Shaping a nanobody for a Desulfosarcina response regulator domain

How do you grip a surface that is only partly greasy? Our site spans loops, a strand and a helix, where prolines, leucines and a phenylalanine lie among glutamines, an arginine and a lysine. A binder has to cover the nonpolar patches without stranding the polar groups beside them.

The target is a response regulatory domain-containing protein from Desulfosarcina, or possibly one domain of it: MTKPYHLLIADKNPHIRNFLKREFTASGYIVHLAETGKELLNITYGPTPLDLLIIDPDFPDADESYLTKKLQNRMPQLPVVLHTLNTELDTGFPPLRVAQLIEKDGSSVENLKQAVAKMLAALVP

We start from this nanobody: QVQLVESGGGLVQAGGSLRLSCAASGFTKPIWLMAWYRQAPGKEREWVAAISLIIDTTKYADSVKGRFTISRDNAKNTVYLQMNSLKPEDTAVYYCYVTSPDGYWGQGTQVTVSA

In silico complex, binder last:
Amino acid sequence: MTKPYHLLIADKNPHIRNFLKREFTASGYIVHLAETGKELLNITYGPTPLDLLIIDPDFPDADESYLTKKLQNRMPQLPVVLHTLNTELDTGFPPLRVAQLIEKDGSSVENLKQAVAKMLAALVP
Amino acid sequence: QVQLVESGGGLVQAGGSLRLSCAASGFTKPIWLMAWYRQAPGKEREWVAAISLIIDTTKYADSVKGRFTISRDNAKNTVYLQMNSLKPEDTAVYYCYVTSPDGYWGQGTQVTVSA
């Protein structure tokens, strides 16, 4: 029996978090949510098994460079999908395992699902 | 041994064109993303363009949109940056960056655009 993958969705917007949770849970993933930068770091350094991070790094309680440095130091580092209104790949993100930048719009969830599935499949031996 | 080798830099007059290449070798896992960054003297390294091999999408920094084009050759694991309508502000060392899934940097290639 194949164990399900664990996703962390970190986004300050509750509508996006809840929508993505529904979509990825329906696709067979176990979904964890973070609404603040502090919660994101608590979960990633906590005991919860995680396989992939979907993140909008625009959190009011933490700047992007601080979050990036903390995520970089996690062992092991998580594969990352950036899901933002601005799809620029900031200089702070090269230390992370970024595979995909996806611009938020009304149809972006299908691109997210495809990216997550492809990234996780590439990690399987 | 993972290697990233940039080439194609040089001196060019404003309004001219250059094509940068980054040849990737020694990767044992699939490449996820290939990107170009640049660093001008006295400035922070900044992102220029990226191509994701996961969904095969491209993205550009606002400062280069419409002038630069990123592309790749799947058979050779090579990414290209076609730079047109070059400006003196484009003068920088250009770095190739690749994730697979860890990130790797190239050594850089100098681009100099004279007025």

All the structures and binding effects here come from computation, so none is an experimental result. Residues are numbered sequentially along each chain, without an antibody numbering scheme. Each mutant is built on, and compared with, the best design so far, which we call the parent sequence.

1. We begin in CDR2, swapping serine 52 to alanine. The starting design has no reliable placement on the target, so the serine has no known partner. The swap is predicted to improve binding, and we keep it. Ala52 rests against the target's Gln100, where a methyl group is probably easier to bury than a hydroxyl.

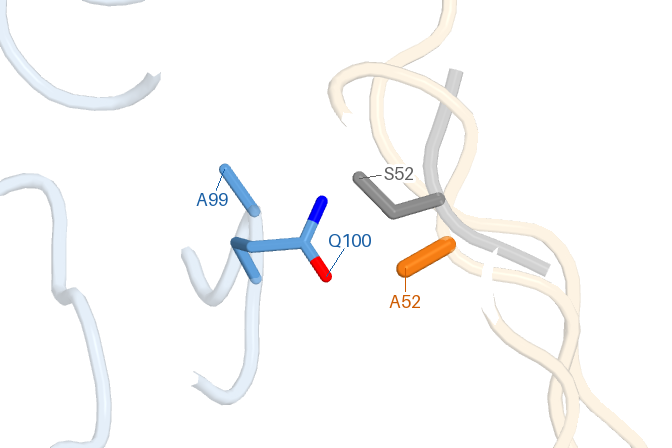
Serine 52 to alanine near target Ala99 and Gln100, with the old side chain gray, the new one orange and target residues blue. Only one of the repeated predictions is pictured each time, with dashes for its possible hydrogen bonds; the text goes by what most predictions agree on, which may be fewer bonds.

2. Now take that same position, against the target's Gln100, from alanine 52 to aspartate. This is predicted to impair binding severely. No dependable complex emerges, plausibly because a tight spot cannot accommodate a carboxylate stripped of its water.

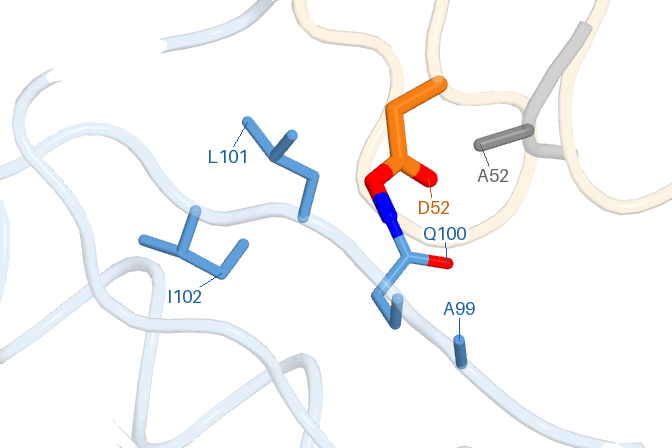
Alanine 52 to aspartate, with target residues Ala99 to Ile102.

3. Next comes isoleucine 55 to tyrosine. This CDR2 residue hydrogen-bonds through its backbone to the target's Gln100 and lies against Gln100, Asn111 and Gln114. Here the model predicts badly impaired binding. The nanobody's position becomes uncertain, suggesting that the ring is too bulky for this space between strand and helix.

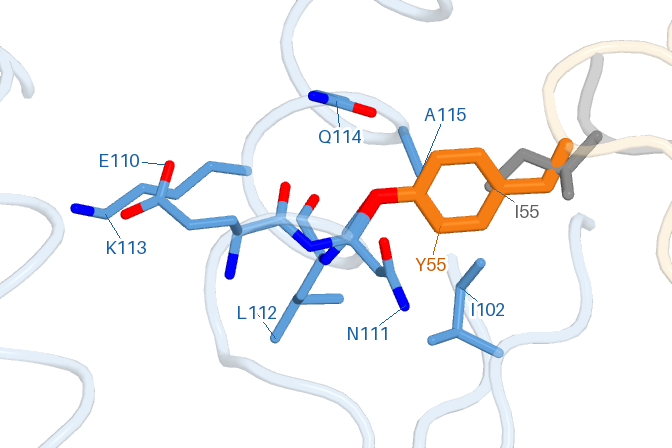
Isoleucine 55 to tyrosine, near target Ile102, Asn111 and Gln114.

4. This mutant pairs isoleucine 55 to glutamine with aspartate 102 to tryptophan. The isoleucine sits on the target's Gln100, Asn111 and Gln114, while the CDR3 aspartate forms a salt bridge with its Arg97. Together they are predicted to impair binding greatly, leaving no trustworthy pose. Lost nonpolar packing, the lost charge pair or both could be responsible.

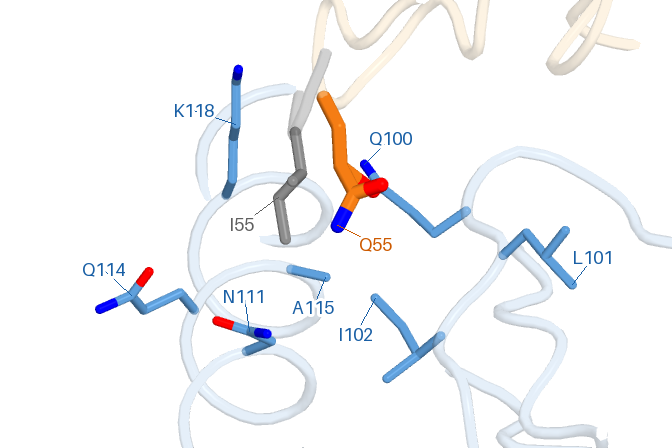
Isoleucine 55 to glutamine, near target Gln100, Asn111 and Gln114.

5. Consider leucine 33 to isoleucine, in CDR1, along with alanine 52 to aspartate. The original residues touch the target's Phe93 and Gln100, respectively. Predicted binding is heavily impaired, and the pose is unresolved. The aspartate does this alone, so we learn little about Ile33.

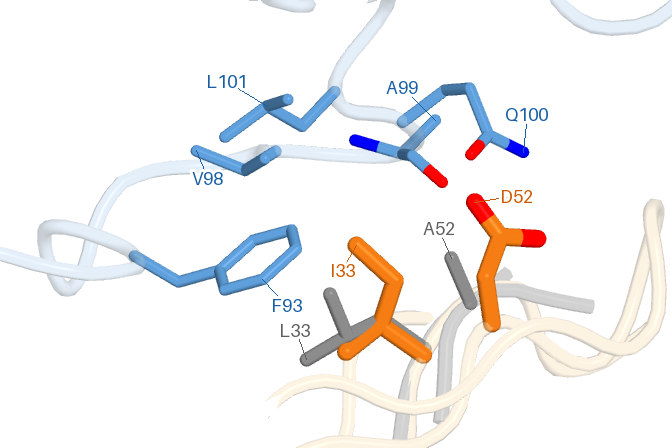
Leucine 33 to isoleucine and alanine 52 to aspartate, laid onto the parent's pose near target Phe93 and Gln100.

6. In CDR2, we swap alanine 50 to leucine, replacing a methyl group that meets the target's Phe93. Binding is predicted to improve, and this becomes the parent sequence. Curiously, Leu50 makes no consistent target contact. The nanobody's Lys29 gains a hydrogen bond to the backbone of target Ala122, while its Trp47 leaves target Gly92. The benefit may be indirect, through a shift in seating.

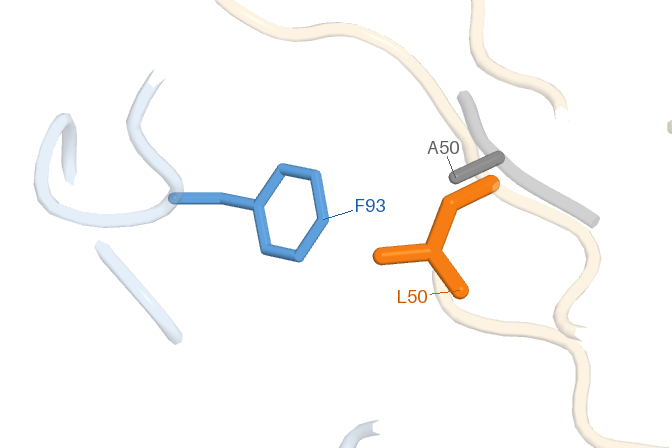
Alanine 50 to leucine, beside target Phe93.

7. Two aromatics enter together: leucine 50 to phenylalanine and isoleucine 55 to tyrosine. The leucine has no regular partner, and the isoleucine contacts target Gln100, Asn111 and Gln114. The pair is predicted to impair binding sharply, and the docking becomes unreliable. Tyr55 could account for that, leaving Phe50 unjudged.

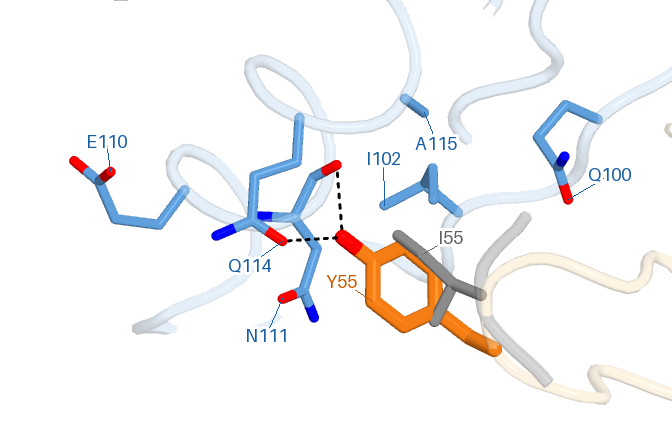
Isoleucine 55 to tyrosine, near target Gln100, Asn111 and Gln114.

8. Here we combine leucine 33 to alanine with tyrosine 97 to phenylalanine. Leu33 now lies on target Ala99, while Tyr97, in CDR3, covers target Pro95 and hydrogen-bonds to the backbone of Leu96. The prediction is strongly impaired binding. Ala33 only grazes target Val98 and Ala99, and Phe97 keeps the proline contact but loses the bond. Either loss may outweigh the new packing that appears elsewhere.

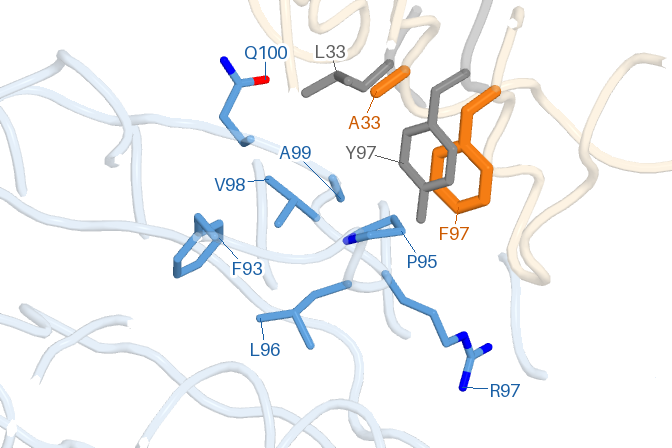
Tyrosine 97 to phenylalanine and leucine 33 to alanine, with target Pro95, Leu96, Val98 and Ala99.

9. What about lysine 59 to isoleucine? This CDR2 lysine leans on the target's Thr87. The swap is predicted to impair binding drastically. With no credible pose to inspect, we can only suppose that this spot suits a flexible side chain with a charged tip.

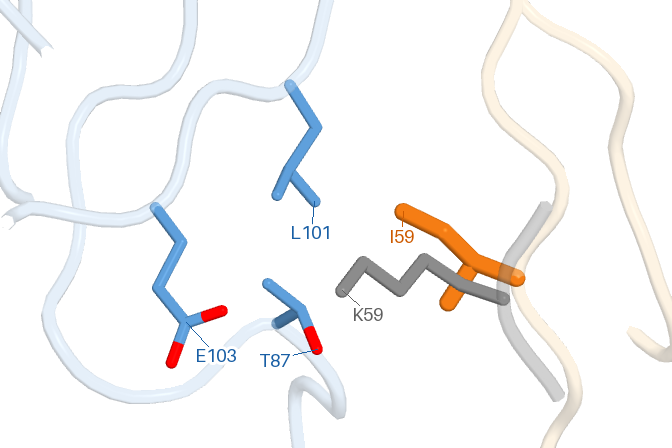
Lysine 59 to isoleucine, near target Thr87, Leu101 and Glu103.

10. We try leucine 50 to serine plus proline 101 to arginine. The leucine lacks a lasting target contact, and the CDR3 proline meets target Leu123. A large impairment of binding is predicted, with no settled placement. Removing the proline may loosen the loop, and the arginine may repel target Arg97, but Ser50 could matter too.

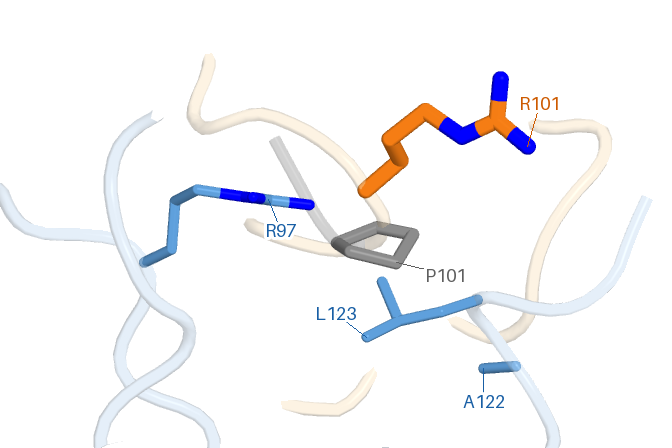
Proline 101 to arginine, laid onto the parent's pose near target Arg97, Ala122 and Leu123.

11. Now we swap tyrosine 97 to arginine, replacing the residue that touches target Pro95 and bonds to the Leu96 backbone. This is predicted to impair binding. The arginine still packs against Pro95 and bonds to that residue's backbone instead. Despite some new contacts, the nanobody loses the bond from Lys29 to target Ala122 and the salt bridge from Asp102 to target Arg97, which may explain the cost.

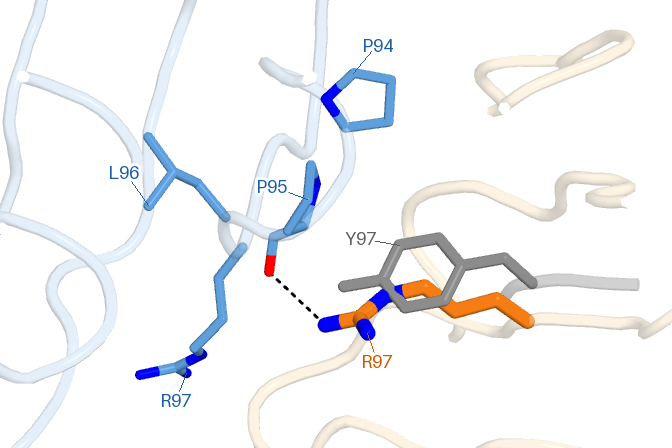
Tyrosine 97 to arginine, with target residues Pro94 to Arg97.

12. The next mutant carries lysine 29 to tyrosine and isoleucine 54 to valine. The CDR1 lysine bonds to the backbone of target Ala122, and the CDR2 isoleucine rests on target Ala115 and Lys118. Binding, by prediction, is impaired. Val54 keeps its neighbors and adds target Met119 and a backbone bond to Lys118, but Tyr29 finds no stable partner. The nanobody's Trp32 also leaves Ala122, so a weaker hold there is one possible cause.

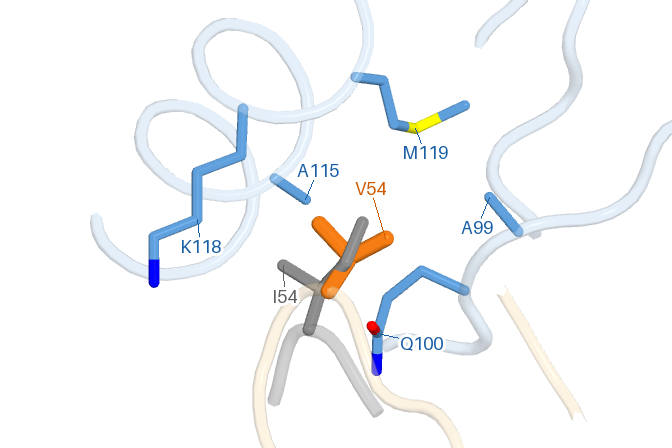
Isoleucine 54 to valine, against target Ala115, Lys118 and Met119.

13. In CDR1, we swap proline 30 to isoleucine, where the proline just brushes target Ala122. The model expects this to impair binding severely. Ile30 touches Ala122 just as lightly, so the contacts offer no explanation. Perhaps the proline holds the loop in shape.

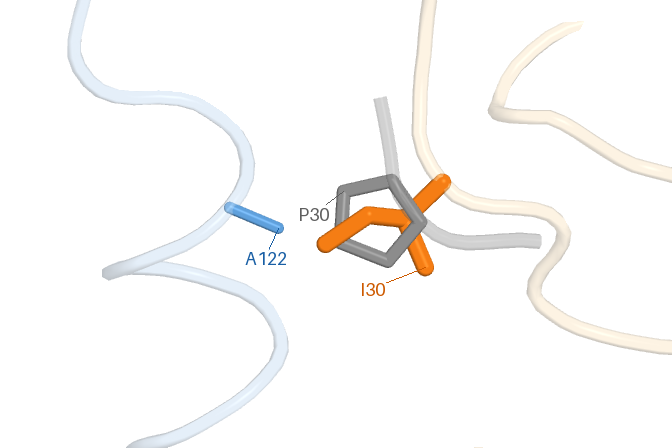
Proline 30 to isoleucine, beside target Ala122.

14. Within CDR3, we swap threonine 99 to valine and glycine 103 to glutamine. The threonine touches target Arg97 and Val98 and bonds to the Val98 backbone, while the glycine has no steady partner. This mutant is predicted to improve binding greatly and becomes the parent sequence. Val99 retains only the Arg97 contact. Gln103 hydrogen-bonds to target Gln77 and the Pro95 backbone and lies along Arg97. The nanobody's Leu50 now reaches target Leu101, and its Pro101 backbone bonds to Arg97, though Asp102 loses its salt bridge. The added hydrogen bonds may explain the gain, but neither swap is tested alone.

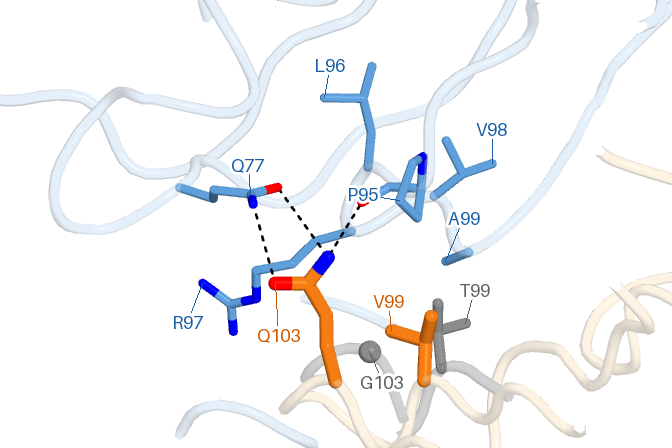
Threonine 99 to valine and glycine 103 to glutamine, with target Gln77, Pro95, Arg97 and Val98.

15. We turn to tyrosine 97 to valine, with the tyrosine still engaging target Pro95 and the Leu96 backbone. Strongly impaired binding is the prediction. Val97 makes no sustained contact, and the nanobody's Gln103 lets go of target Gln77 and Arg97. The tyrosine's reach and hydroxyl seem to anchor this region.

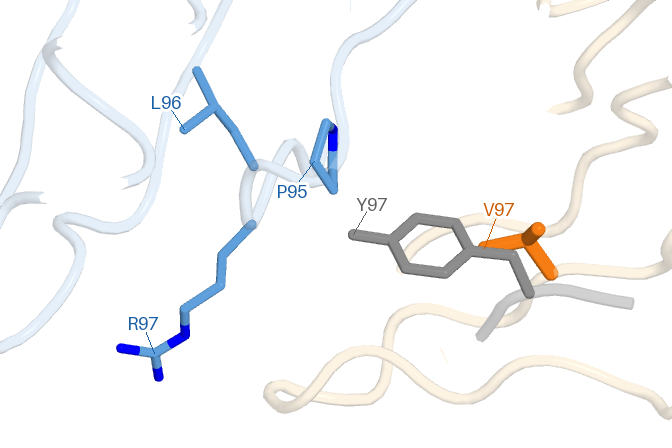
Tyrosine 97 to valine, with target Pro95, Leu96 and Arg97.

16. Take lysine 59 to tyrosine, in a parent where the lysine hydrogen-bonds to target Asn86. The swap is predicted to impair binding badly. Tyr59 touches target Thr87 and Leu101 and bonds to the Leu101 backbone, but the Asn86 bond disappears and the nanobody's Trp47 leaves target Phe93. As with isoleucine, a stiffer, uncharged residue seems a poor substitute.

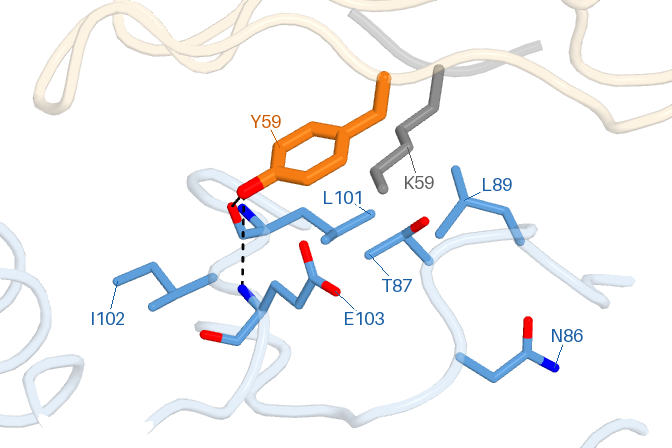
Lysine 59 to tyrosine, near target Asn86, Thr87 and Leu101.

17. This mutant joins isoleucine 54 to leucine with glutamine 103 to glutamate. The isoleucine touches target Ala115 and Lys118, and the glutamine engages target Gln77, Pro95 and Arg97. The combination is predicted to impair binding. Leu54 trades Ala115 for Met119 and adds a backbone bond to Lys118, while Glu103 keeps only its packing on Arg97. A carboxylate cannot donate a hydrogen bond to a backbone carbonyl, which may matter, though Leu54 could contribute.

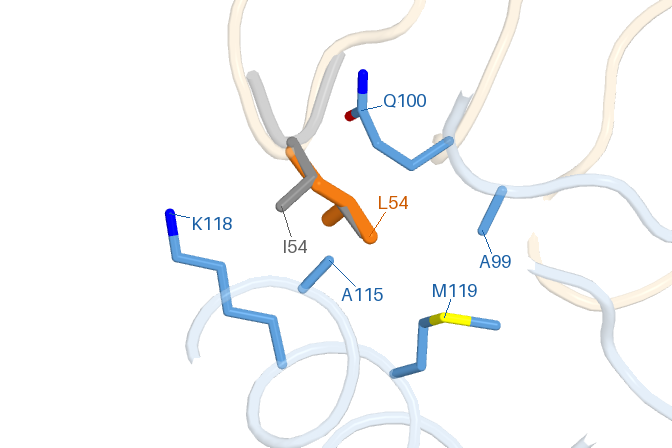
Isoleucine 54 to leucine, against target Ala115, Lys118 and Met119.

18. We swap isoleucine 55 to leucine, at the position touching target Gln100, Asn111 and Gln114. Predicted binding is essentially unchanged, and the parent sequence stays. Leu55 preserves the backbone bond to Gln100 and exchanges Gln114 for target Ile102. An aliphatic side chain of this size apparently fits either way.

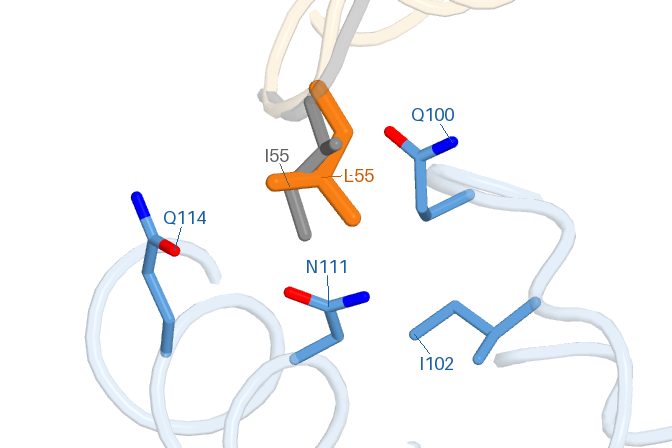
Isoleucine 55 to leucine, with target Gln100, Ile102, Asn111 and Gln114.

The best design is mutant 14, carrying Leu50, Ala52, Val99 and Gln103. Its interface is modelled with confidence, and it is predicted to bind far better than the start.

Its sequence is: QVQLVESGGGLVQAGGSLRLSCAASGFTKPIWLMAWYRQAPGKEREWVALIALIIDTTKYADSVKGRFTISRDNAKNTVYLQMNSLKPEDTAVYYCYVVSPDQYWGQGTQVTVSA

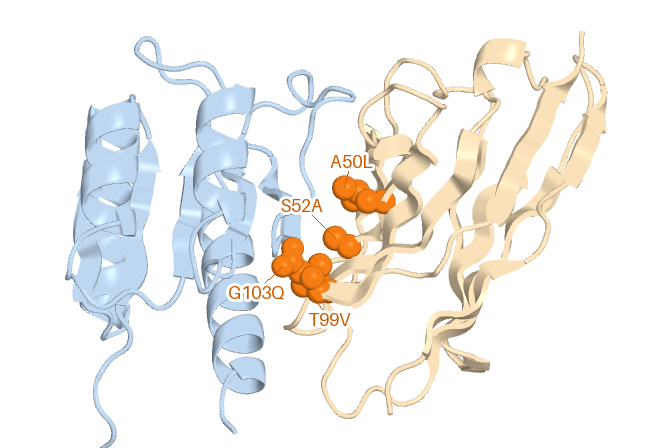
The final complex, with the target pale blue, the nanobody pale orange and side chains that differ from the start as orange spheres.

So what does this target want? Along its loop from Phe93 to Val98, the predictions favor nonpolar cover combined with hydrogen bonds to the backbone. The nanobody's Tyr97 supplies both, while its Tyr37 and Trp105 also cover Pro95, and its Trp47 meets Phe93. Valine at 99 and a neutral amide at 103 are favored as a pair beside the target's Arg97.

At the target's Gln100 and Leu101, the predictions favor alanine at nanobody position 52, leucine at 50, and isoleucine or leucine at 55. The target's helix is covered by the nanobody's Ile54, Trp32 and Pro101, with Lys29 bonding to the backbone at its end and Lys59 reaching target Asn86 across the site.

The predictions argue against aspartate at nanobody position 52, tyrosine at 55, arginine or valine at 97, and isoleucine or tyrosine at 59. They also favor keeping Pro30, a reminder that a residue with little contact can still matter.